# Designing a minibinder against ribosomal protein bS6

The target is bS6, a protein of the small ribosomal subunit, here from Erythrobacteraceae. The site is one face of its β-sheet, together with the adjoining loops and the edges of nearby helices. The binder is a 63-residue miniprotein with three helices.

Target sequence: MALYEHVFLARQDLSQAQVDALAAAATEIVEANAGKVTKTETWGLKSLAYKIDRNRKAHFVMLNIEGPGSLVAELERQNRINEDIIRWLTIAVDEEEEGPSVMMRKNDRDRKRRSDREERN

Starting binder: GSLRELLNLQVDLLAGGDMSMAEMKASLKQIKDHIERNFKKGSDDWKLGMKYYKMMKDEVDAQ

Here is the predicted structure of the unmutated complex.
Amino acid sequence: MALYEHVFLARQDLSQAQVDALAAAATEIVEANAGKVTKTETWGLKSLAYKIDRNRKAHFVMLNIEGPGSLVAELERQNRINEDIIRWLTIAVDEEEEGPSVMMRKNDRDRKRRSDREERN
Amino acid sequence: GSLRELLNLQVDLLAGGDMSMAEMKASLKQIKDHIERNFKKGSDDWKLGMKYYKMMKDEVDAQ
């Protein structure tokens, strides 16, 4: 049993509901493989530094996972065959990060700026 | 930890939509330097970091 941070990127033309469904499907895989998702962060649609599978942007999602290493292998195998998922990164960690990730803290600042601009419109 | 910092560097590259080619290459060097400085060569952590590094390097080089 170990702790993981798993980031996946979904193709740019998905709706938020479809991205949420991908996160839920990943959680189901984790739970079916003796694991548990302890935190889910949706980082939003972001511009990529280079194109991946013809996408210039991608939806970023991060999961904190507790479980056996075989769980990660299964999750990554499922991602490889899922046409909606264009990239992922998984690392083992010694402990879960308390509170929001660095990316979520950046997103909270950026979301505030977008909200301010929408009020002006 | 060192692995979380590595993940943050990798995500910064991927989400770096305003990066020039020079900035992307600098980011890759930073990622590789972090791996070599912080993980024992041949360890599982080193191998995982290098796997992702090589994938991203190949993608940047193909631009």

Every structure and outcome here comes from computation, and none has been measured in an experiment. Each candidate is made from the best design so far, the baseline, and compared with it.

## Helix 1 and the loop that follows it

With L3P, the binder likely ranks above the baseline in predicted binding. The leucine, at the start of helix 1, packs on the target's I91, whereas the proline lies against V93. Binder R4 gains packing on target E5 and binder Q10 on target L89, while binder A15 loses target K46. Proline is well tolerated in the first turn of a helix, where its missing amide hydrogen costs little, and it may help seat this end. L3P is carried forward.

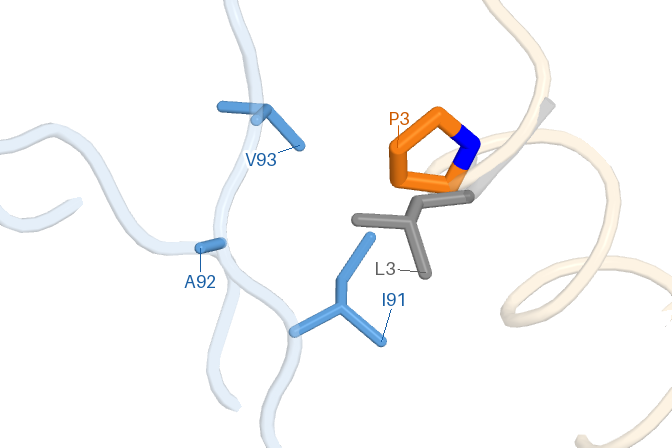
L3P beside target I91, A92 and V93, with the old side chain in gray, the new one in orange and target residues in blue. In every panel, a dashed line is a polar contact in that particular model; some don't hold up in repeat predictions, and the text doesn't count them.

I'd call R4Y a heavy loser for predicted binding. The arginine forms salt bridges with the target's E5 and E97 and a hydrogen bond to the backbone of E95. Tyrosine makes none of these and is modelled against a different patch, packing on target W43, K46 and M103 and hydrogen bonding to N107 and the M103 backbone. I infer that the positive charge holds this end of the helix at the acidic patch, and that the new contacts are a poor replacement. R4 stays.

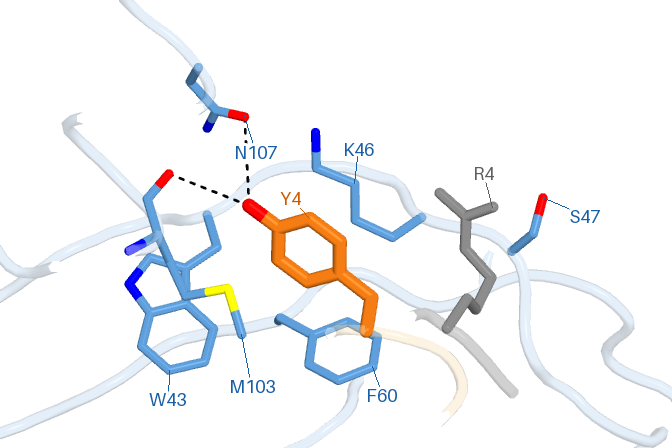
R4Y, with the old binder laid onto the new pose, near target W43, K46, F60, M103 and N107.

For G16V, the model expects binding to fall sharply. In the loop after helix 1, both glycine and valine only graze the target around S47 and A49. The telling change is next door, where binder G17 loses its backbone hydrogen bond with target S47, and new packing on target A49 and Y50 does not compensate. Glycine can adopt backbone angles that a β-branched residue cannot, so valine probably distorts the turn. The baseline keeps G16.

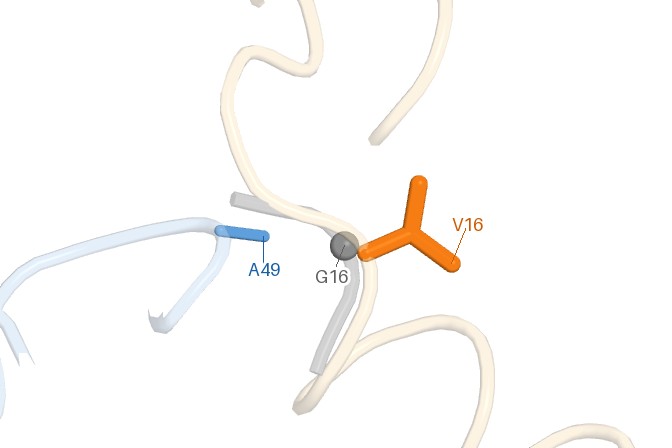
G16V next to target A49.

## Around the target's A49, Y50 and R87

With M56L, the binder likely ranks alongside the baseline in predicted binding. The methionine in helix 3 only brushes target Y50 and R87, and the leucine brushes Y50 alone. Elsewhere, binder V11 and L48 gain packing on target F60 and I91, respectively, while binder Y52 loses its hydrogen bond to the target's T90 backbone. These shifts may cancel, and M56 is retained.

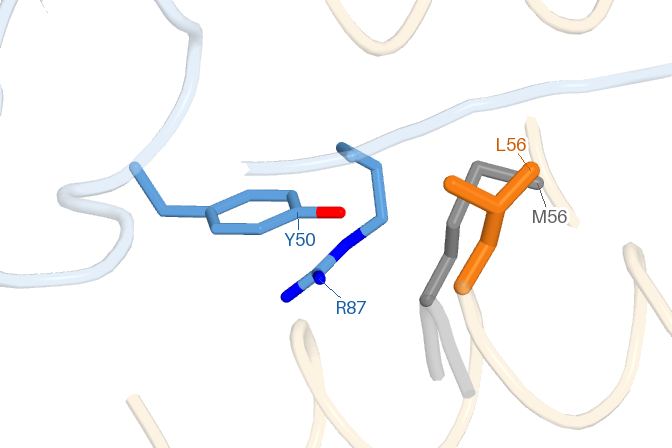
M56L near target Y50 and R87.

I'd call L14I neutral for predicted binding. At this helix 1 position, leucine packs on target L9, F60 and L89, and its backbone hydrogen bonds with that of A49. Isoleucine gives up L9 but keeps the rest, which suggests that either aliphatic shape serves this hydrophobic patch. L14 remains.

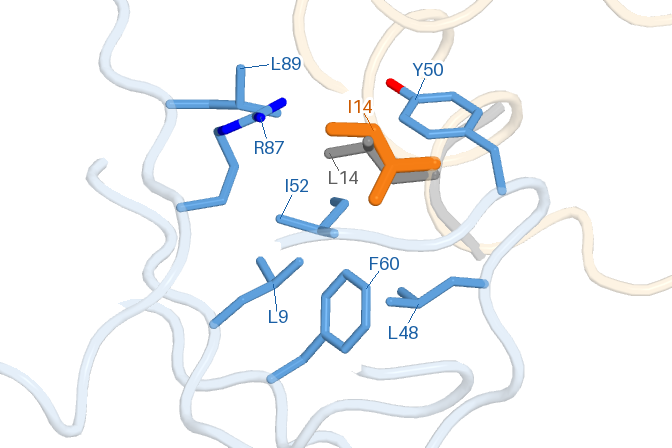
L14I among target L9, Y50, I52, F60, R87 and L89.

For M24F+Y52F, the model expects binding to fall. In helix 2, F24 packs on target A49 and Y50 just as methionine does. In helix 3, Y52 hydrogen bonds to target E76 and the T90 backbone and packs on W88, L89 and T90, whereas F52 loses both bonds and packs on R87 and L89. Binder Q10 and L14 also come off target L89. The missing hydroxyl is a plausible cause, but the substitutions are not separated, and M56L loses the T90 bond at no apparent cost. Neither is kept.

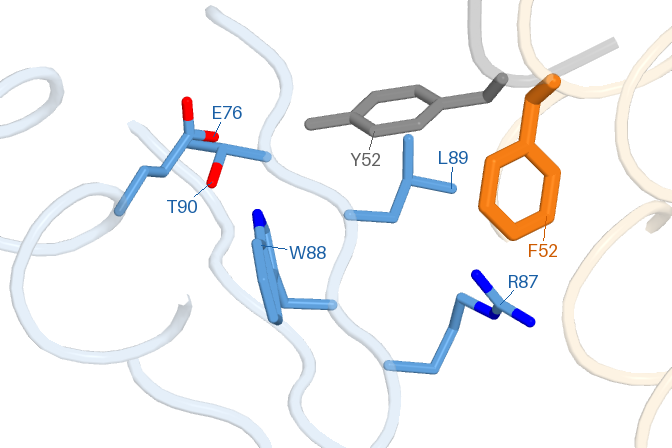
Y52F with target E76, R87, W88, L89 and T90.

With M24Q+M55Q, the binder likely ranks above the baseline in predicted binding. Q24 gives up methionine's packing on target Y50 but stays on A49 and adds a hydrogen bond to its backbone. Q55, in helix 3, only skims target R87, on which M55 packs. Binder V11 also gains packing on target V7 and F60. An amide is a natural partner for an exposed loop backbone, so Q24 is the tempting explanation, though this candidate cannot apportion the credit. Both substitutions enter the baseline.

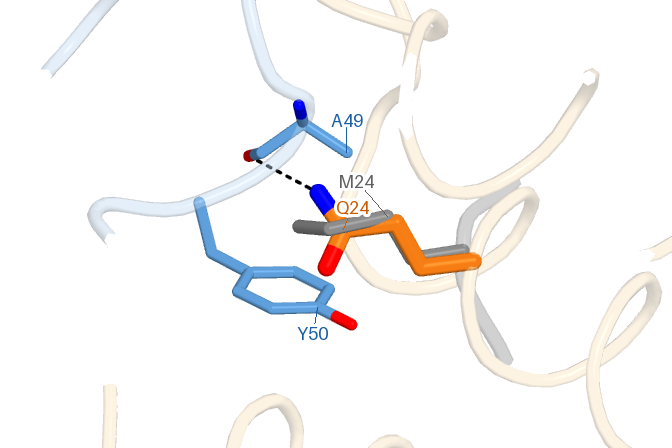
M24Q beside target A49 and Y50.

## The target's I91 to D94 stretch and the loop at A49

I'd call P3F+N8F a heavy loser for predicted binding. P3 packs on target I91 and V93, while F3 spreads over I91, A92 and D94. N8, which hardly reaches target V102, becomes a phenylalanine packed on V102 and M103. The added contacts do not explain the drop. Two large rings may strain the seating of helix 1, but I cannot say which is responsible, and both are discarded.

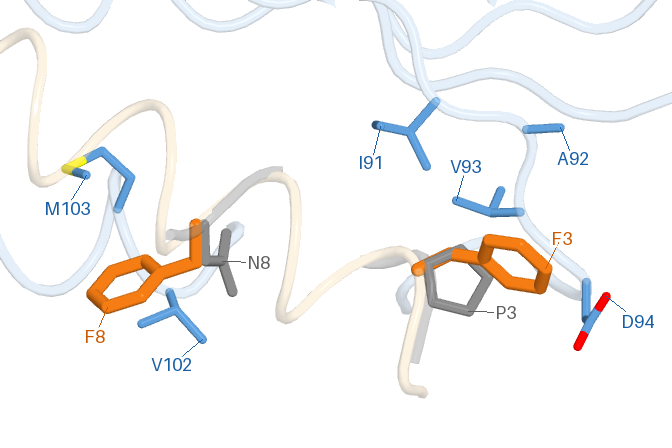
P3F+N8F with target I91, A92, V93, D94, V102 and M103.

For D45E, the model expects binding to hold. The aspartate in helix 3 makes only glancing contact with target A92, and the glutamate has no steady partner on the target. A change that preserves charge at the rim of the interface probably has little to disturb. D45 stays.

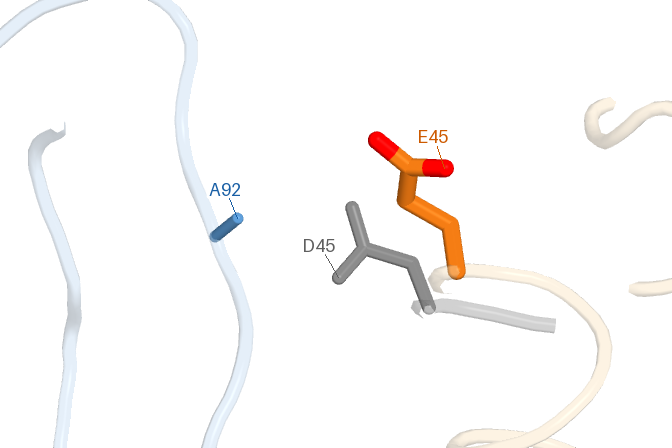
D45E near target A92.

With P3S+L7A, the binder likely ranks below the baseline in predicted binding. Serine keeps proline's packing on target I91 and V93 and adds a hydrogen bond to the A92 backbone. Binder L7 lies across target E5, V7, L89 and I91, but alanine scarcely reaches E5 and I91. Binder R4 also loses its salt bridge with target E97. I suspect the hollow left at position 7, although the serine is not tested alone. The baseline is unchanged.

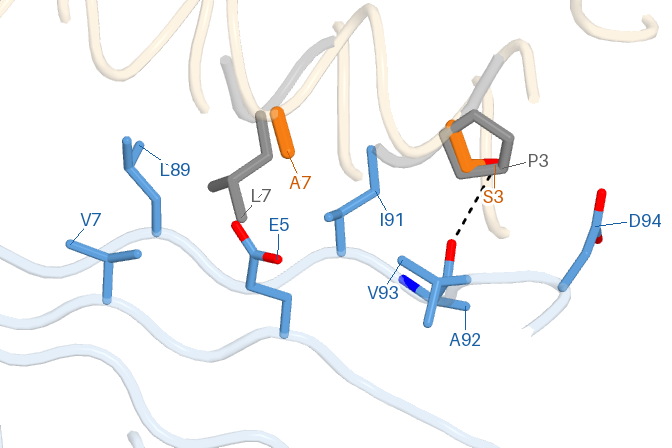
P3S+L7A against target E5, V7, L89, I91, A92 and V93.

I'd call P3L+Q24M, which restores two starting residues, a loser for predicted binding. L3 only grazes target I91 and A92, where proline packs on I91 and V93. M24 regains target Y50 but loses the hydrogen bond to the A49 backbone. The result agrees with the earlier gain from proline, so it cannot establish a separate contribution from the glutamine. P3 and Q24 both remain.

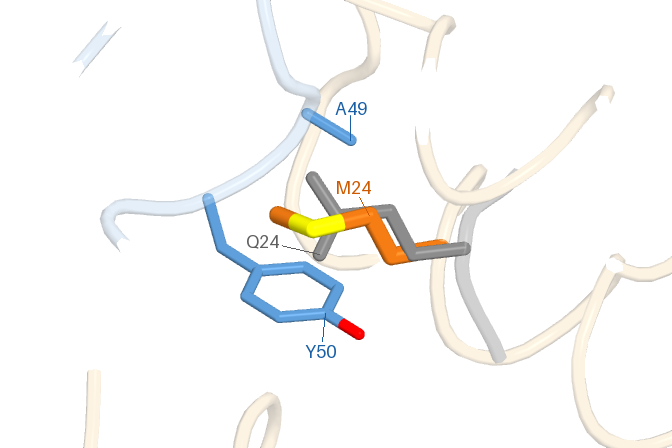
Q24M beside target A49 and Y50.

## The sheet around the target's L89

For Q10L, the model expects binding to rise. Both side chains pack on target L89 from helix 1, but leucine offers it a wholly nonpolar surface, which I take to be the better match. Binder M56 now packs on L89 too, and binder G1 gains a backbone hydrogen bond to target E95. The gain comes despite binder Y52 losing its hydrogen bond to target E76, so that bond appears dispensable. Q10L is carried forward.

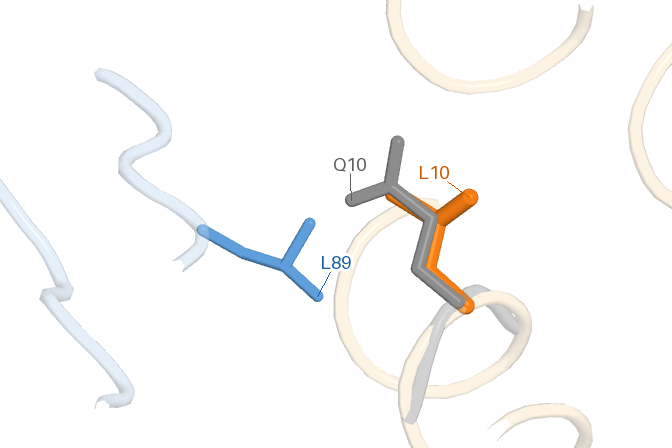
Q10L against target L89.

With L7R, the binder likely ranks alongside the baseline in predicted binding. Arginine keeps leucine's packing on target E5, V7 and I91, trades L89 for M62, and adds salt bridges with E5 and E97. Meanwhile, binder G1, P3 and L14 lose contacts with target E95, V93 and L89, respectively. The long aliphatic stem seems to stand in for leucine, with the new charge pairs perhaps offsetting those losses. L7 is retained.

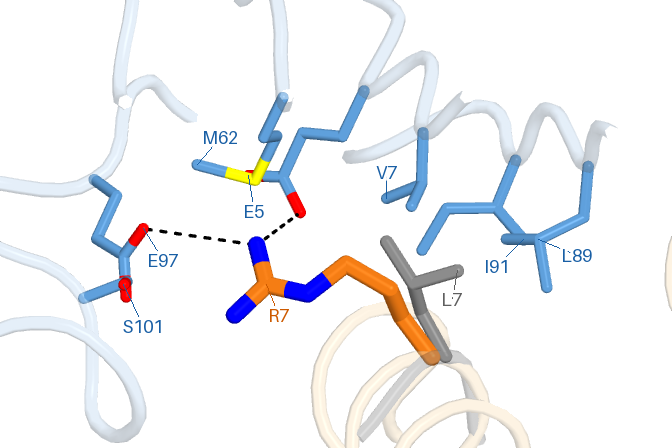
L7R among target E5, V7, M62, L89, I91 and E97.

I'd call Q55M+M56L neutral for predicted binding. M55 restores packing on target R87, which glutamine only skims, while L56 gives up methionine's packing on target L89 and just brushes Y50 and R87. One contact is exchanged for another. Since leucine at 56 is also neutral alone, this hints that glutamine at 55 matters little. Neither substitution is adopted.

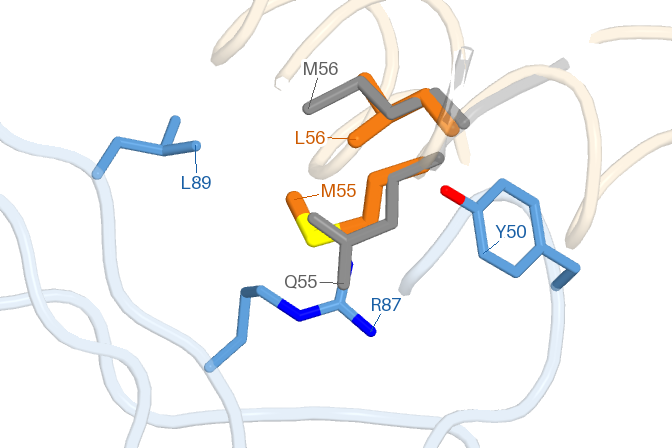
Q55M+M56L near target Y50, R87 and L89.

For L14F+Y52Q, the model expects binding to fall. F14 keeps leucine's contacts with target A49, F60 and L89 and also reaches L9, Y50, I52 and R87. Q52 loses the tyrosine's packing on target L89 and I91 and its hydrogen bond to the T90 backbone, leaving only faint contacts. Both candidates that replace Y52 do worse, which points toward the tyrosine, but each carries a second change, and here F14 could be crowding the site. Both are set aside.

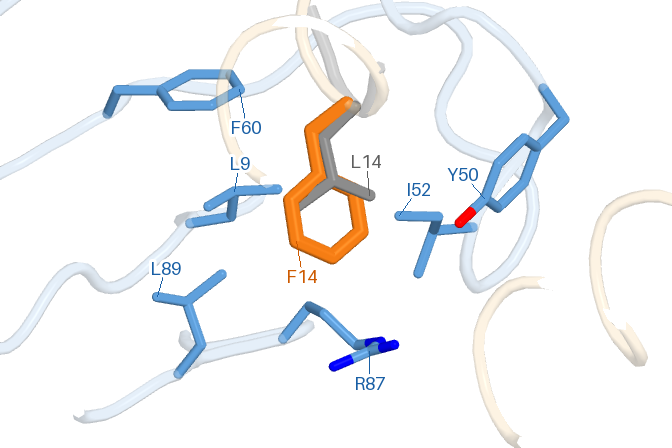
L14F among target L9, Y50, I52, F60, R87 and L89.

With Q55D, the binder likely ranks alongside the baseline in predicted binding. A carboxylate near target R87 might seem a good opportunity, but the aspartate, like the glutamine, barely reaches it and forms no salt bridge. This position appears tolerant, and Q55 stays.

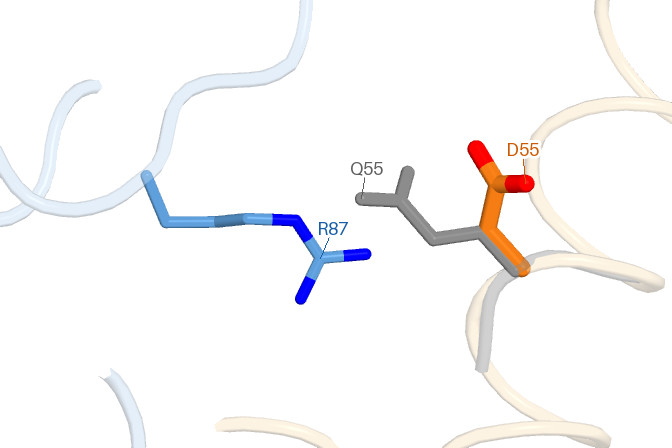
Q55D near target R87.

I'd call V11I neutral for predicted binding. Valine packs from helix 1 onto target V7, W43 and F60. Isoleucine keeps all three and adds L89, while binder A15 loses target K46. There seems to be room for the extra carbon but no net reward, so V11 remains.

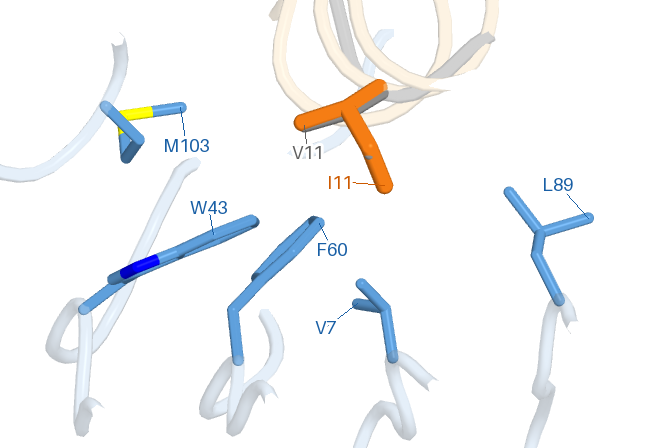
V11I with target V7, W43, F60, L89 and M103.

## What this surface asks of a binder

The best design carries L3P+Q10L+M24Q+M55Q. Its predicted binding is far better than that of the starting design, and its interface is modelled with confidence.

Final binder: GSPRELLNLLVDLLAGGDMSMAEQKASLKQIKDHIERNFKKGSDDWKLGMKYYKQMKDEVDAQ

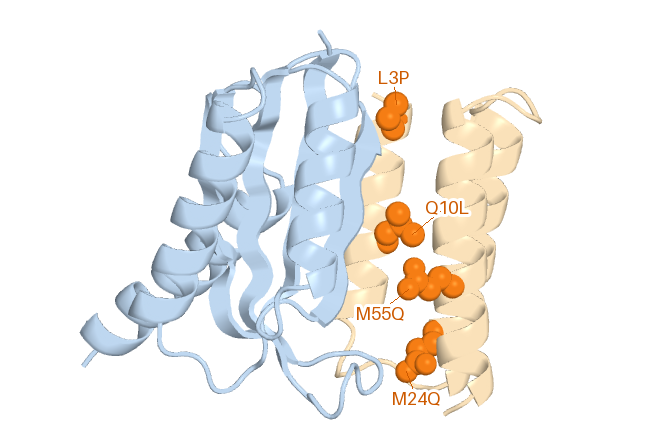
The final complex, with the target in pale blue, the binder in pale orange and the side chains that differ from the start as orange spheres.

The predictions favor a helix 1 that lays a nonpolar stripe across the target's V7, W43, F60, L89 and I91. That means leucine at binder position 10, valine or isoleucine at 11, leucine or isoleucine at 14, and a side chain with reach at 7, where arginine does about as well as leucine. At the start of the helix, they favor proline at 3, against target V93, and arginine at 4, facing the acidic patch of E5, E95 and E97.

The target's S47 to A49 loop offers backbone hydrogen bonds to binder L14, G17 and Q24. The predictions favor glycine at 16, probably to preserve the turn, and, less firmly, glutamine at 24. In helix 3, tyrosine looks the safest choice at 52, over target L89 and T90. Binder E59 pairs with target Y50 and R87 and binder V60 packs on Y50, though neither is varied. Positions 45, 55 and 56 tolerate the substitutions tried.

The clearest things to avoid are tyrosine in place of R4, valine in place of G16, and phenylalanines at 3 and 8 together. Each makes new contacts with the target, yet each is predicted to bind far less well.